The target was a DUF982 domain-containing protein from Mesorhizobium.

Target sequence: MNCDRDGSRHSSSERITPLRRCCLRSQGVAVMRDEQFDIPVTIESERIGRPLAVTRTVQAASLLVDKWPDEKRGPKYRAALKAMMDAMEQRRAVGSARRAFAAAAKEADVFVREGRH

Starting nanobody, numbered sequentially along the chain: QVQLVESGGGLVQAGGSLRLSCAASGITVSDTLMAWYRQDPGKQRALVARISRRGRTDYDDSVKGRFTISRDNAKNTVHLQMNSLKPEDTAVYYCNAADFSRYLFYWGQGTQVTVSS

This is the structural model for those sequences.
């Protein structure tokens, strides 16, 4: 990002120039991109309930953060969470993050399939 | 408007300690996923420590046992206790909030940590 932030003195409402995409990457606020996987990753977990098709980046990240049991948080879990965070910030391809999530599901012994059939 | 303000950085000898603080306004730290990231020149930010809404913590392998992330809900503040500091811990440290309800990431301005030999 190579734009400056000199448009406002003390109030964000005084911006005269429209925001340009090139200005900010880590200057306070970034959008969490909830993107759809190219193919679903179906997982099984008694703690999450019955089999669940995971199809989107924010869905996957939320499962990893809030629903993944402590005893199943190994190296693939950590890589998957990092990959999902990176994908939501558009620093990683969504397919790469999906594959990392599938690996975490295999590590946790909850992987069912990738794909519709 | 959301602000995350880091403090507590500085210069310290190897083997020493620092305590970073992140004071939040506009969000409640107990309702968001809070984290500390580090950034080396020319590199992307890398996760150091994370604390979930439920209080579960996660650490990069290089800091486990030396760093502790914690949350003070009454002061709406997140801390990073950094013990047994090494020269390789030298970086800019950023506070981060991931708000899944608003689909936004928030970042602080960063605080420099420098560890001398």

All structures and binding effects here were computed, not measured, and may be mistaken.

## Variant 1: L33F+L104A

L33F+L104A was predicted to weaken binding greatly. In CDR3, Leu104 had rested against the target's Val29 and Val31, whereas alanine only grazed that strand. In CDR1, Phe33 kept the contact with target Val65 and added Asp66. Lost hydrophobic packing was a plausible cause, though the replacements were not separated.

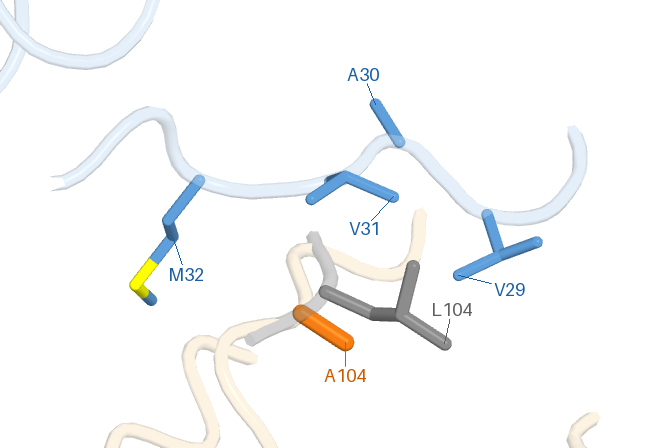
L104A, with the old side chain gray, the new one orange, and target Val29, Ala30, Val31 and Met32 blue. Dashes in these pictures mark polar contacts in a single prediction; the discussion ignores those that don't recur across predictions.

## Variant 2: Y106W

Y106W left predicted binding about the same and was not kept. Both rings at this CDR3 position lay against target Val29, so the larger one apparently offered little extra.

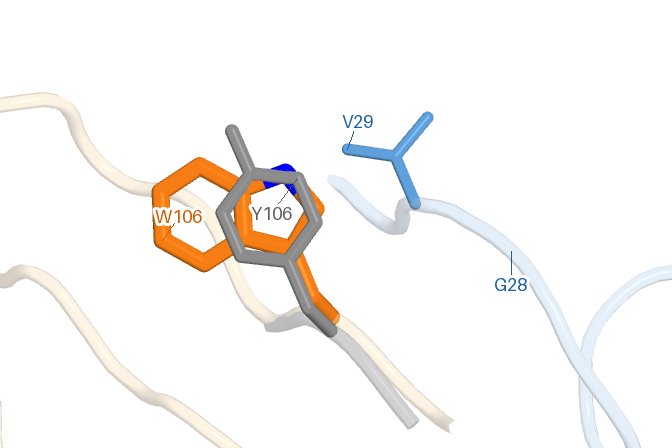
Y106W beside target Gly28 and Val29.

## Variant 3: Y59M+Y106G

Y59M+Y106G underperformed the running best, still the starting design, in silico. Gly106 gave up the packing on target Val29, and Met59 in CDR2 lost a faint contact with target Arg78. Glycine may also have loosened CDR3, but either replacement could have been responsible.

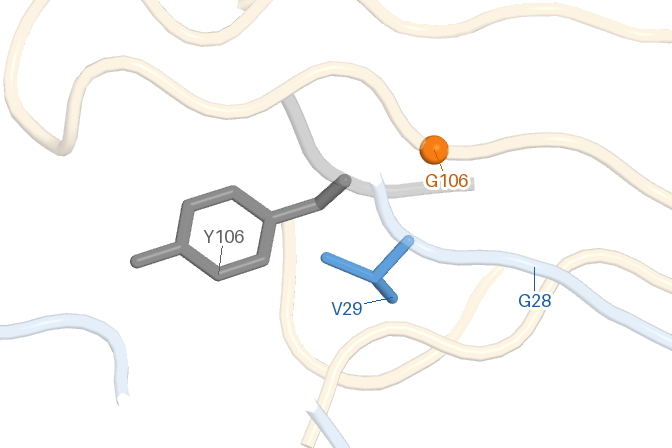
Y106G beside target Gly28 and Val29.

## Variant 4: R53S

R53S was computed to be neutral and was set aside. Serine removed a CDR2 salt bridge to target Asp66 and made no stable contact of its own, suggesting that the bridge contributed little.

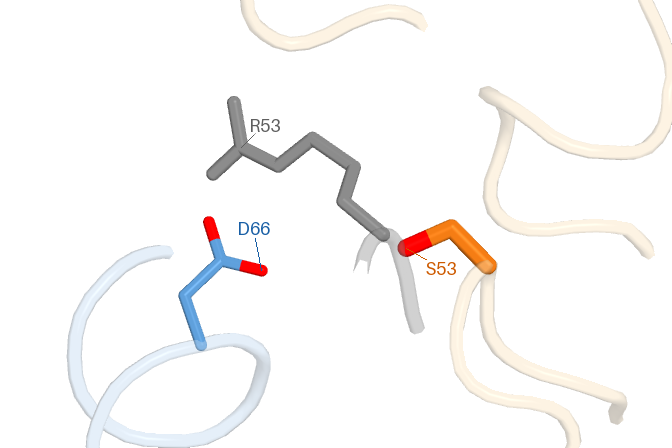
R53S near target Asp66.

## Variant 5: D58E

With D58E the modelled interface improved, and this became the running best. In CDR2, Asp58 had brushed target Tyr77, while the longer glutamate brushed target Leu81. A salt bridge from framework Asp61 to target Arg78 disappeared. These contacts did not explain the gain.

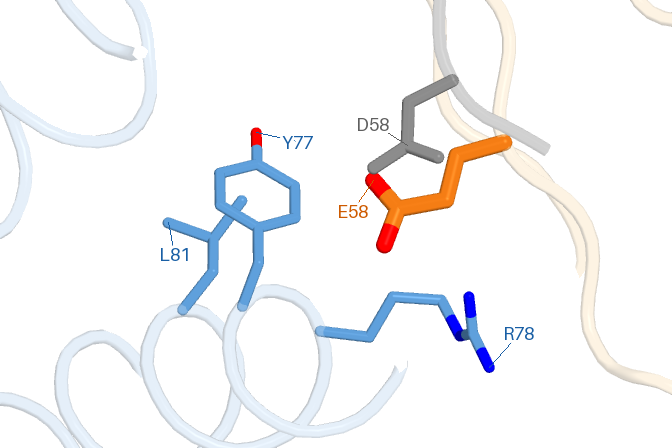
D58E with target Tyr77, Arg78 and Leu81.

## Variant 6: R56Y+F100S

R56Y+F100S was computed to be highly unfavorable, and the nanobody could no longer be placed reliably. Phe100 in CDR3 had covered target Met32, Ala61 and Val65. Arg56 in CDR2 had hydrogen-bonded to the backbone of target Asp70. Small, polar serine was probably a poor match for the hydrophobic patch, although Tyr56 may have contributed.

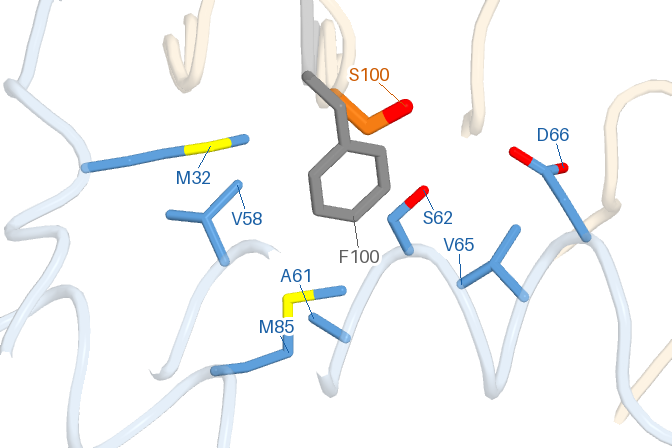
F100S laid onto the earlier pose, with target residues including Met32, Ala61 and Val65.

## Variant 7: R53K+Y103K

The R53K+Y103K variant was predicted to bind more tightly, and both replacements were carried forward. Lys53 preserved the salt bridge to target Asp66. In CDR3, Lys103 kept tyrosine's backbone hydrogen bond to target Met32 and its contacts with Asp34 and Val58, adding packing on Met32 and a salt bridge to Asp34. Framework Gln44 also gained a hydrogen bond to target Arg91. The new charge pair was an attractive explanation, but was never tested alone.

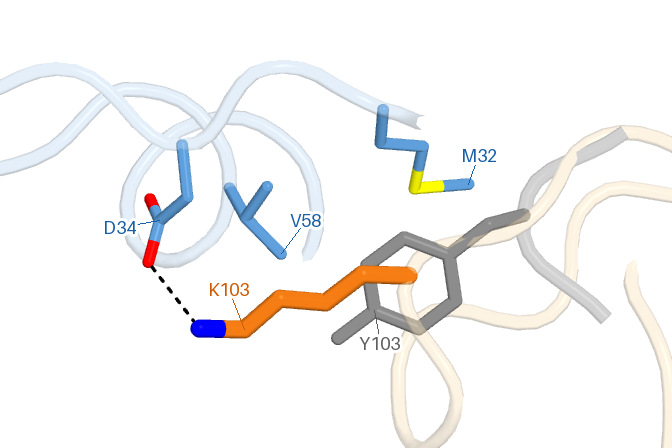
Y103K with target Met32, Asp34 and Val58.

## Variant 8: R50K+E58G

The modelled interface deteriorated sharply with R50K+E58G. Lys50 in CDR2 still leaned on target Leu81, as arginine had. In the running best, Glu58 by now packed against target Tyr77 and hydrogen-bonded to it, and glycine lost both interactions. That loss, added flexibility or the shorter side chain at binder position 50 could each have mattered.

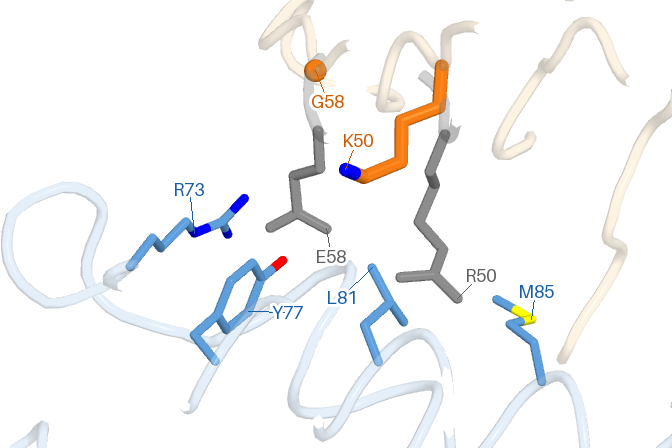
R50K+E58G with target Arg73, Tyr77, Leu81 and Met85.

## Variant 9: F105L

F105L was predicted to weaken binding. Phe105 in CDR3 had sat among target Met32, Met85, Met88 and Glu89. Leucine retained the backbone hydrogen bond to target Ala30 but no longer reached Met85 or Met88, suggesting that this methionine-rich site suited a broad aromatic ring.

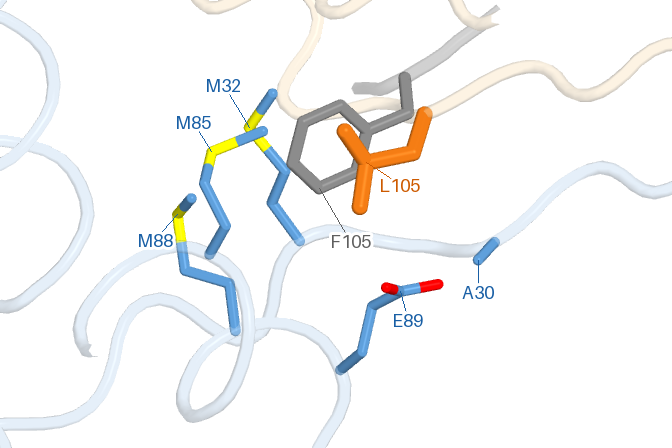
F105L with target Ala30, Met32, Met85, Met88 and Glu89.

## Variant 10: R50L+F105M

R50L+F105M underperformed by a wide margin in silico. Met105 kept the backbone bond, but its packing shrank to target Met32 alone. Leu50 still touched target Leu81, while binder Glu58 lost its hydrogen bond to target Tyr77. The missing ring likely hurt again, and removing the nanobody's Arg50 may have added to the cost.

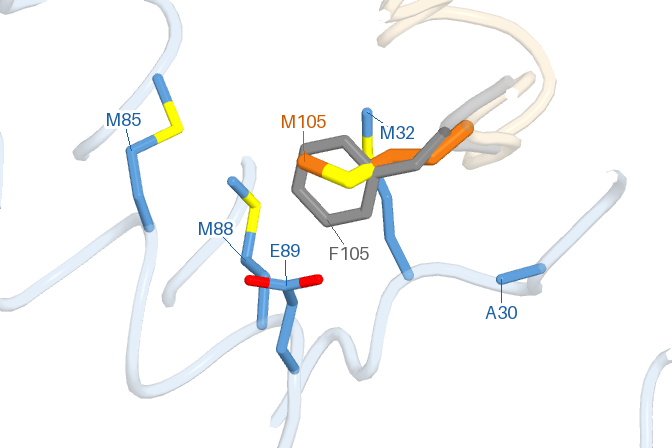
F105M with target Ala30, Met32, Met85, Met88 and Glu89.

## Variant 11: L33I

L33I was computed to be unfavorable. Both isomers contacted target Val65, so the contacts gave no clear reason. Isoleucine branches closer to the backbone and may have fitted this CDR1 site less comfortably.

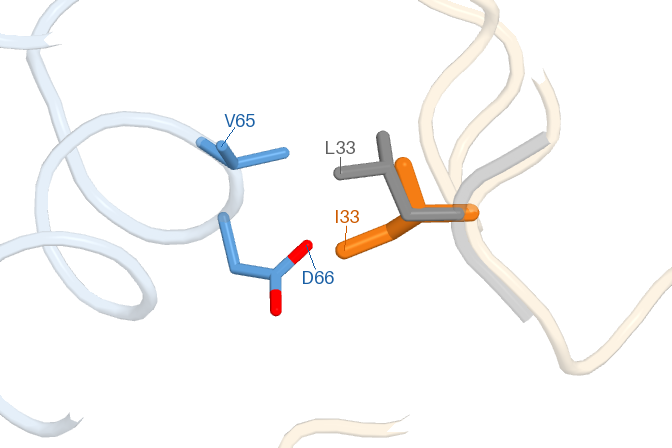
L33I near target Val65 and Asp66, with the old binder laid onto the new pose.

## Variant 12: L33F+F100R

L33F+F100R gave a variant predicted to bind far more weakly, with no dependable binding geometry. Leu33 had touched target Val65, and Phe100 had spanned target Met32, Val58, Ala61, Ser62, Val65 and Met85. Burying a charge on this largely nonpolar surface was probably costly, though Phe33 could have shared the blame.

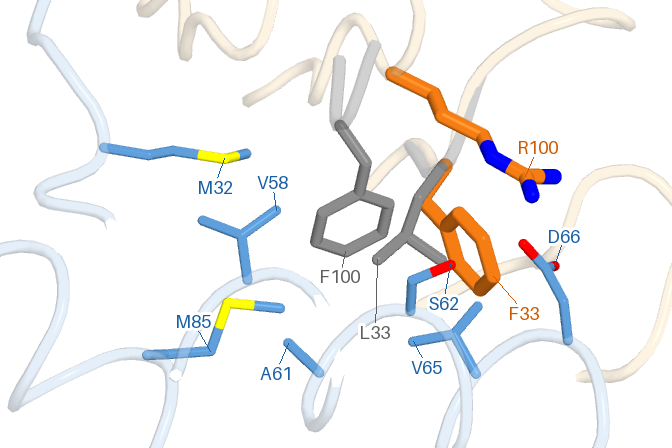
L33F+F100R laid onto the earlier pose, with target residues including Met32, Val58, Val65 and Met85.

## Variant 13: F105Q

With F105Q the modelled interface deteriorated. Glutamine held the backbone bond to target Ala30 and formed a hydrogen bond to Glu89, but lost the packing against Met85 and Met88. The polar contact apparently did not repay the loss of the ring.

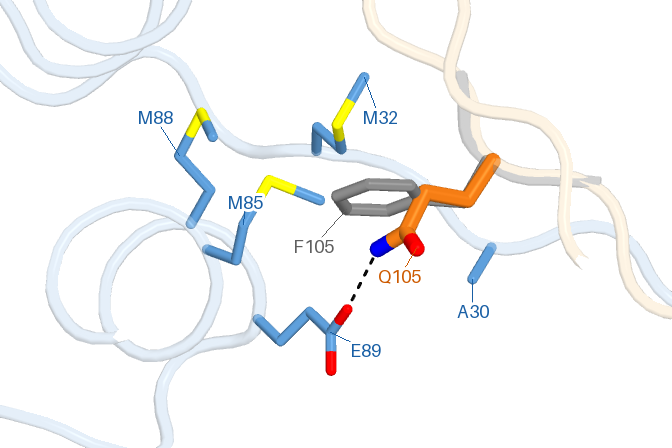
F105Q with target Ala30, Met32, Met85, Met88 and Glu89.

## Variant 14: S52N

S52N performed on a par with the running best in silico and was not adopted. Ser52 in CDR2 had hardly reached target Val65, whereas asparagine hydrogen-bonded to its backbone. Meanwhile, binder Lys53 traded its salt bridge with target Asp66 for simple packing, perhaps offsetting the new bond.

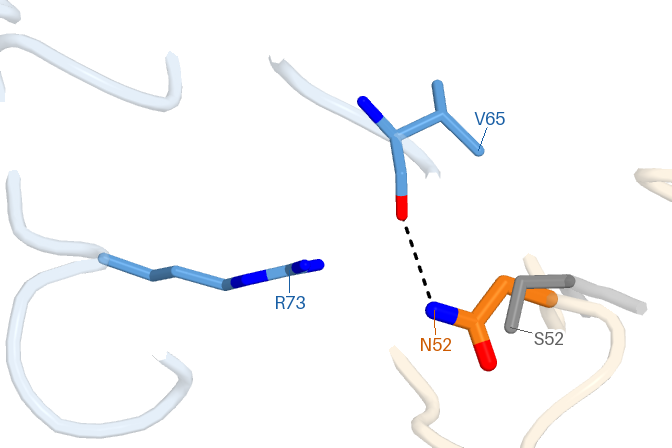
S52N with target Val65 and Arg73.

## Variant 15: A98F+L104Q

A98F+L104Q was computed to be strongly unfavorable. In CDR3, Ala98 had only skimmed target Met32, while phenylalanine pressed against Met32, Met85 and Met88, and binder Phe100 lost its own contact with Met85. Gln104 gave up leucine's packing on target Val29 and Val31. Crowding between rings and an uncovered valine pair were both plausible causes.

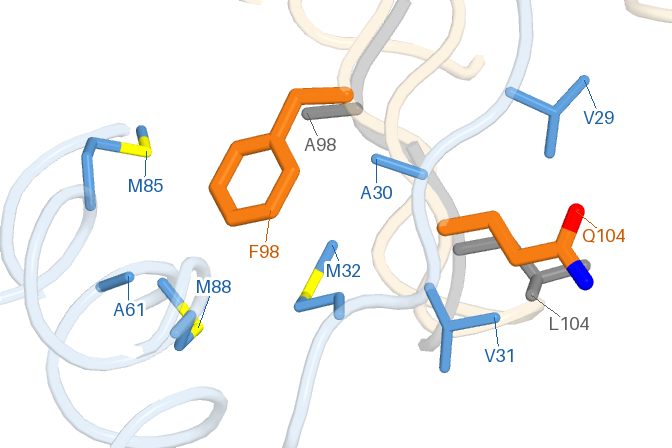
A98F+L104Q with target residues including Val29, Val31, Met32, Met85 and Met88.

## Variant 16: D99E+Y106I

D99E+Y106I made no appreciable difference to predicted binding and was dropped. Either acid at CDR3 position 99 made only glancing contact with target Met32. Ile106 touched target Val29 more lightly than tyrosine had, suggesting that a ring was dispensable there.

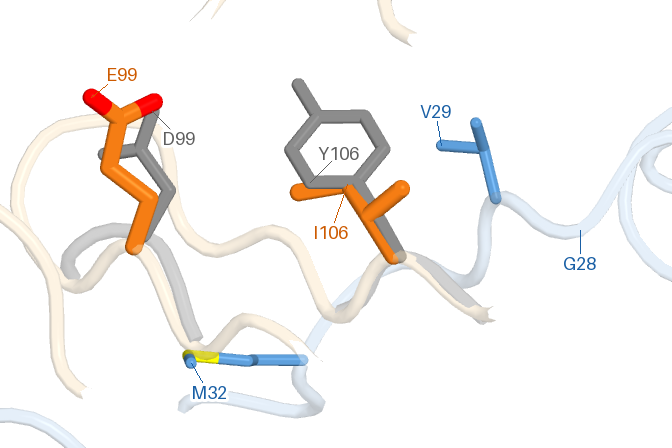
D99E+Y106I with target Gly28, Val29 and Met32.

## Variant 17: T32V+S52N

T32V+S52N was predicted to strengthen binding and became the running best. Asn52 again bonded to the backbone of target Val65. This time binder Lys53 kept its salt bridge, and binder Glu58 gained one to target Arg73. Since S52N alone had been neutral, T32V seemed to matter, by itself or in combination. Neither residue at CDR1 position 32 made lasting contact with the target, so its effect was presumably indirect.

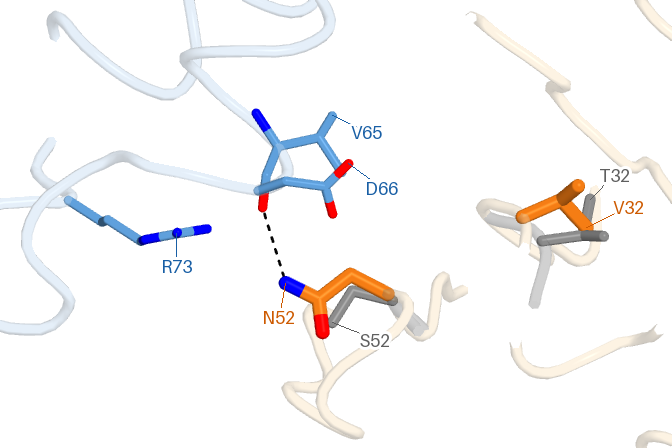
T32V+S52N with target Val65, Asp66 and Arg73.

## Variant 18: R56H+K103W

In silico, R56H+K103W underperformed the running best. Trp103 preserved lysine's backbone bond and packing but lost the salt bridge to target Asp34. His56 stayed against target Arg73 without arginine's like charge, yet binder Glu58 lost its bonds to target Arg73 and Tyr77. Either set of polar losses could have explained the result.

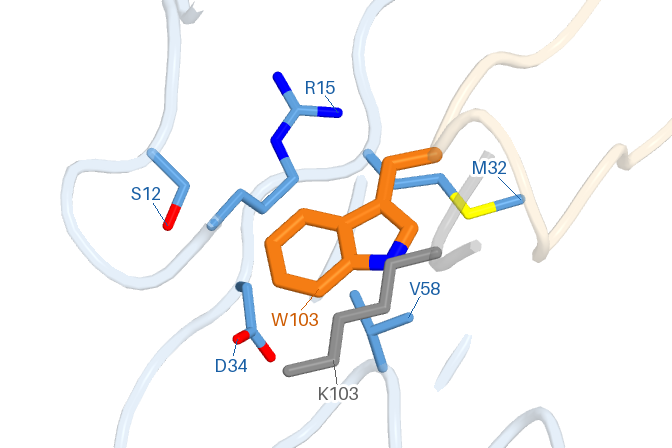
K103W with target residues including Met32, Asp34 and Val58.

## Variant 19: F100K

F100K was predicted to weaken binding severely, leaving no trustworthy pose. This single replacement isolated the nanobody's Phe100. Together with the serine and arginine variants, it suggested that the patch around target Met32, Val58, Ala61 and Val65 needed a large nonpolar partner.

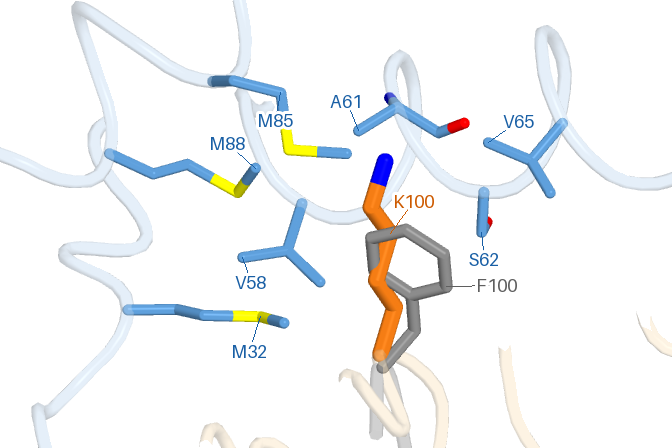
F100K laid onto the earlier pose, with target residues including Met32, Val58, Ala61 and Val65.

## The final design and the target's preferences

Variant 17 was the best overall, carrying T32V+S52N+R53K+D58E+Y103K. It far outperformed the starting design in silico, and its interface was modelled with confidence.

Final sequence: QVQLVESGGGLVQAGGSLRLSCAASGITVSDVLMAWYRQDPGKQRALVARINKRGRTEYDDSVKGRFTISRDNAKNTVHLQMNSLKPEDTAVYYCNAADFSRKLFYWGQGTQVTVSS

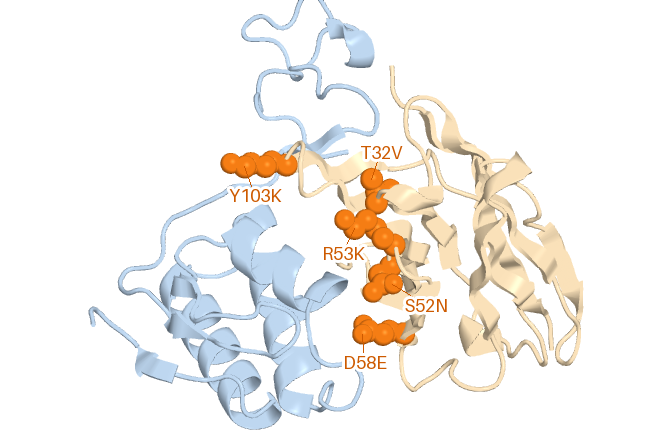
The final complex, with the target pale blue, the binder pale orange and side chains that differ from the start as orange spheres.

The predictions favored a binder that paired its backbone with the target's strand region, through hydrogen bonds from Lys103, Phe105 and Trp107 to target Met32, Ala30 and Gly28. Hydrophobic side chains appeared to carry the interface: Phe100 on the helix from target Val58 to Val65, Phe105 against target Met85 and Met88, and probably Leu104 over target Val29 and Val31. Leucine was preferred at binder position 33.

Around this core, the predictions favored glutamate at binder position 58, near target Arg73 and Tyr77. Lys103 opposite target Asp34, and Asn52 together with Val32, were supported only as parts of paired replacements. Binder positions 53, 99 and 106 tolerated some change.

The clearest things to avoid, as computed, were polar or charged residues at binder position 100 and loss of the ring at 105. Paired replacements also argued, less directly, against small or polar residues at 104, a bulky ring at 98, glycine at 58 or 106, and replacing Arg50.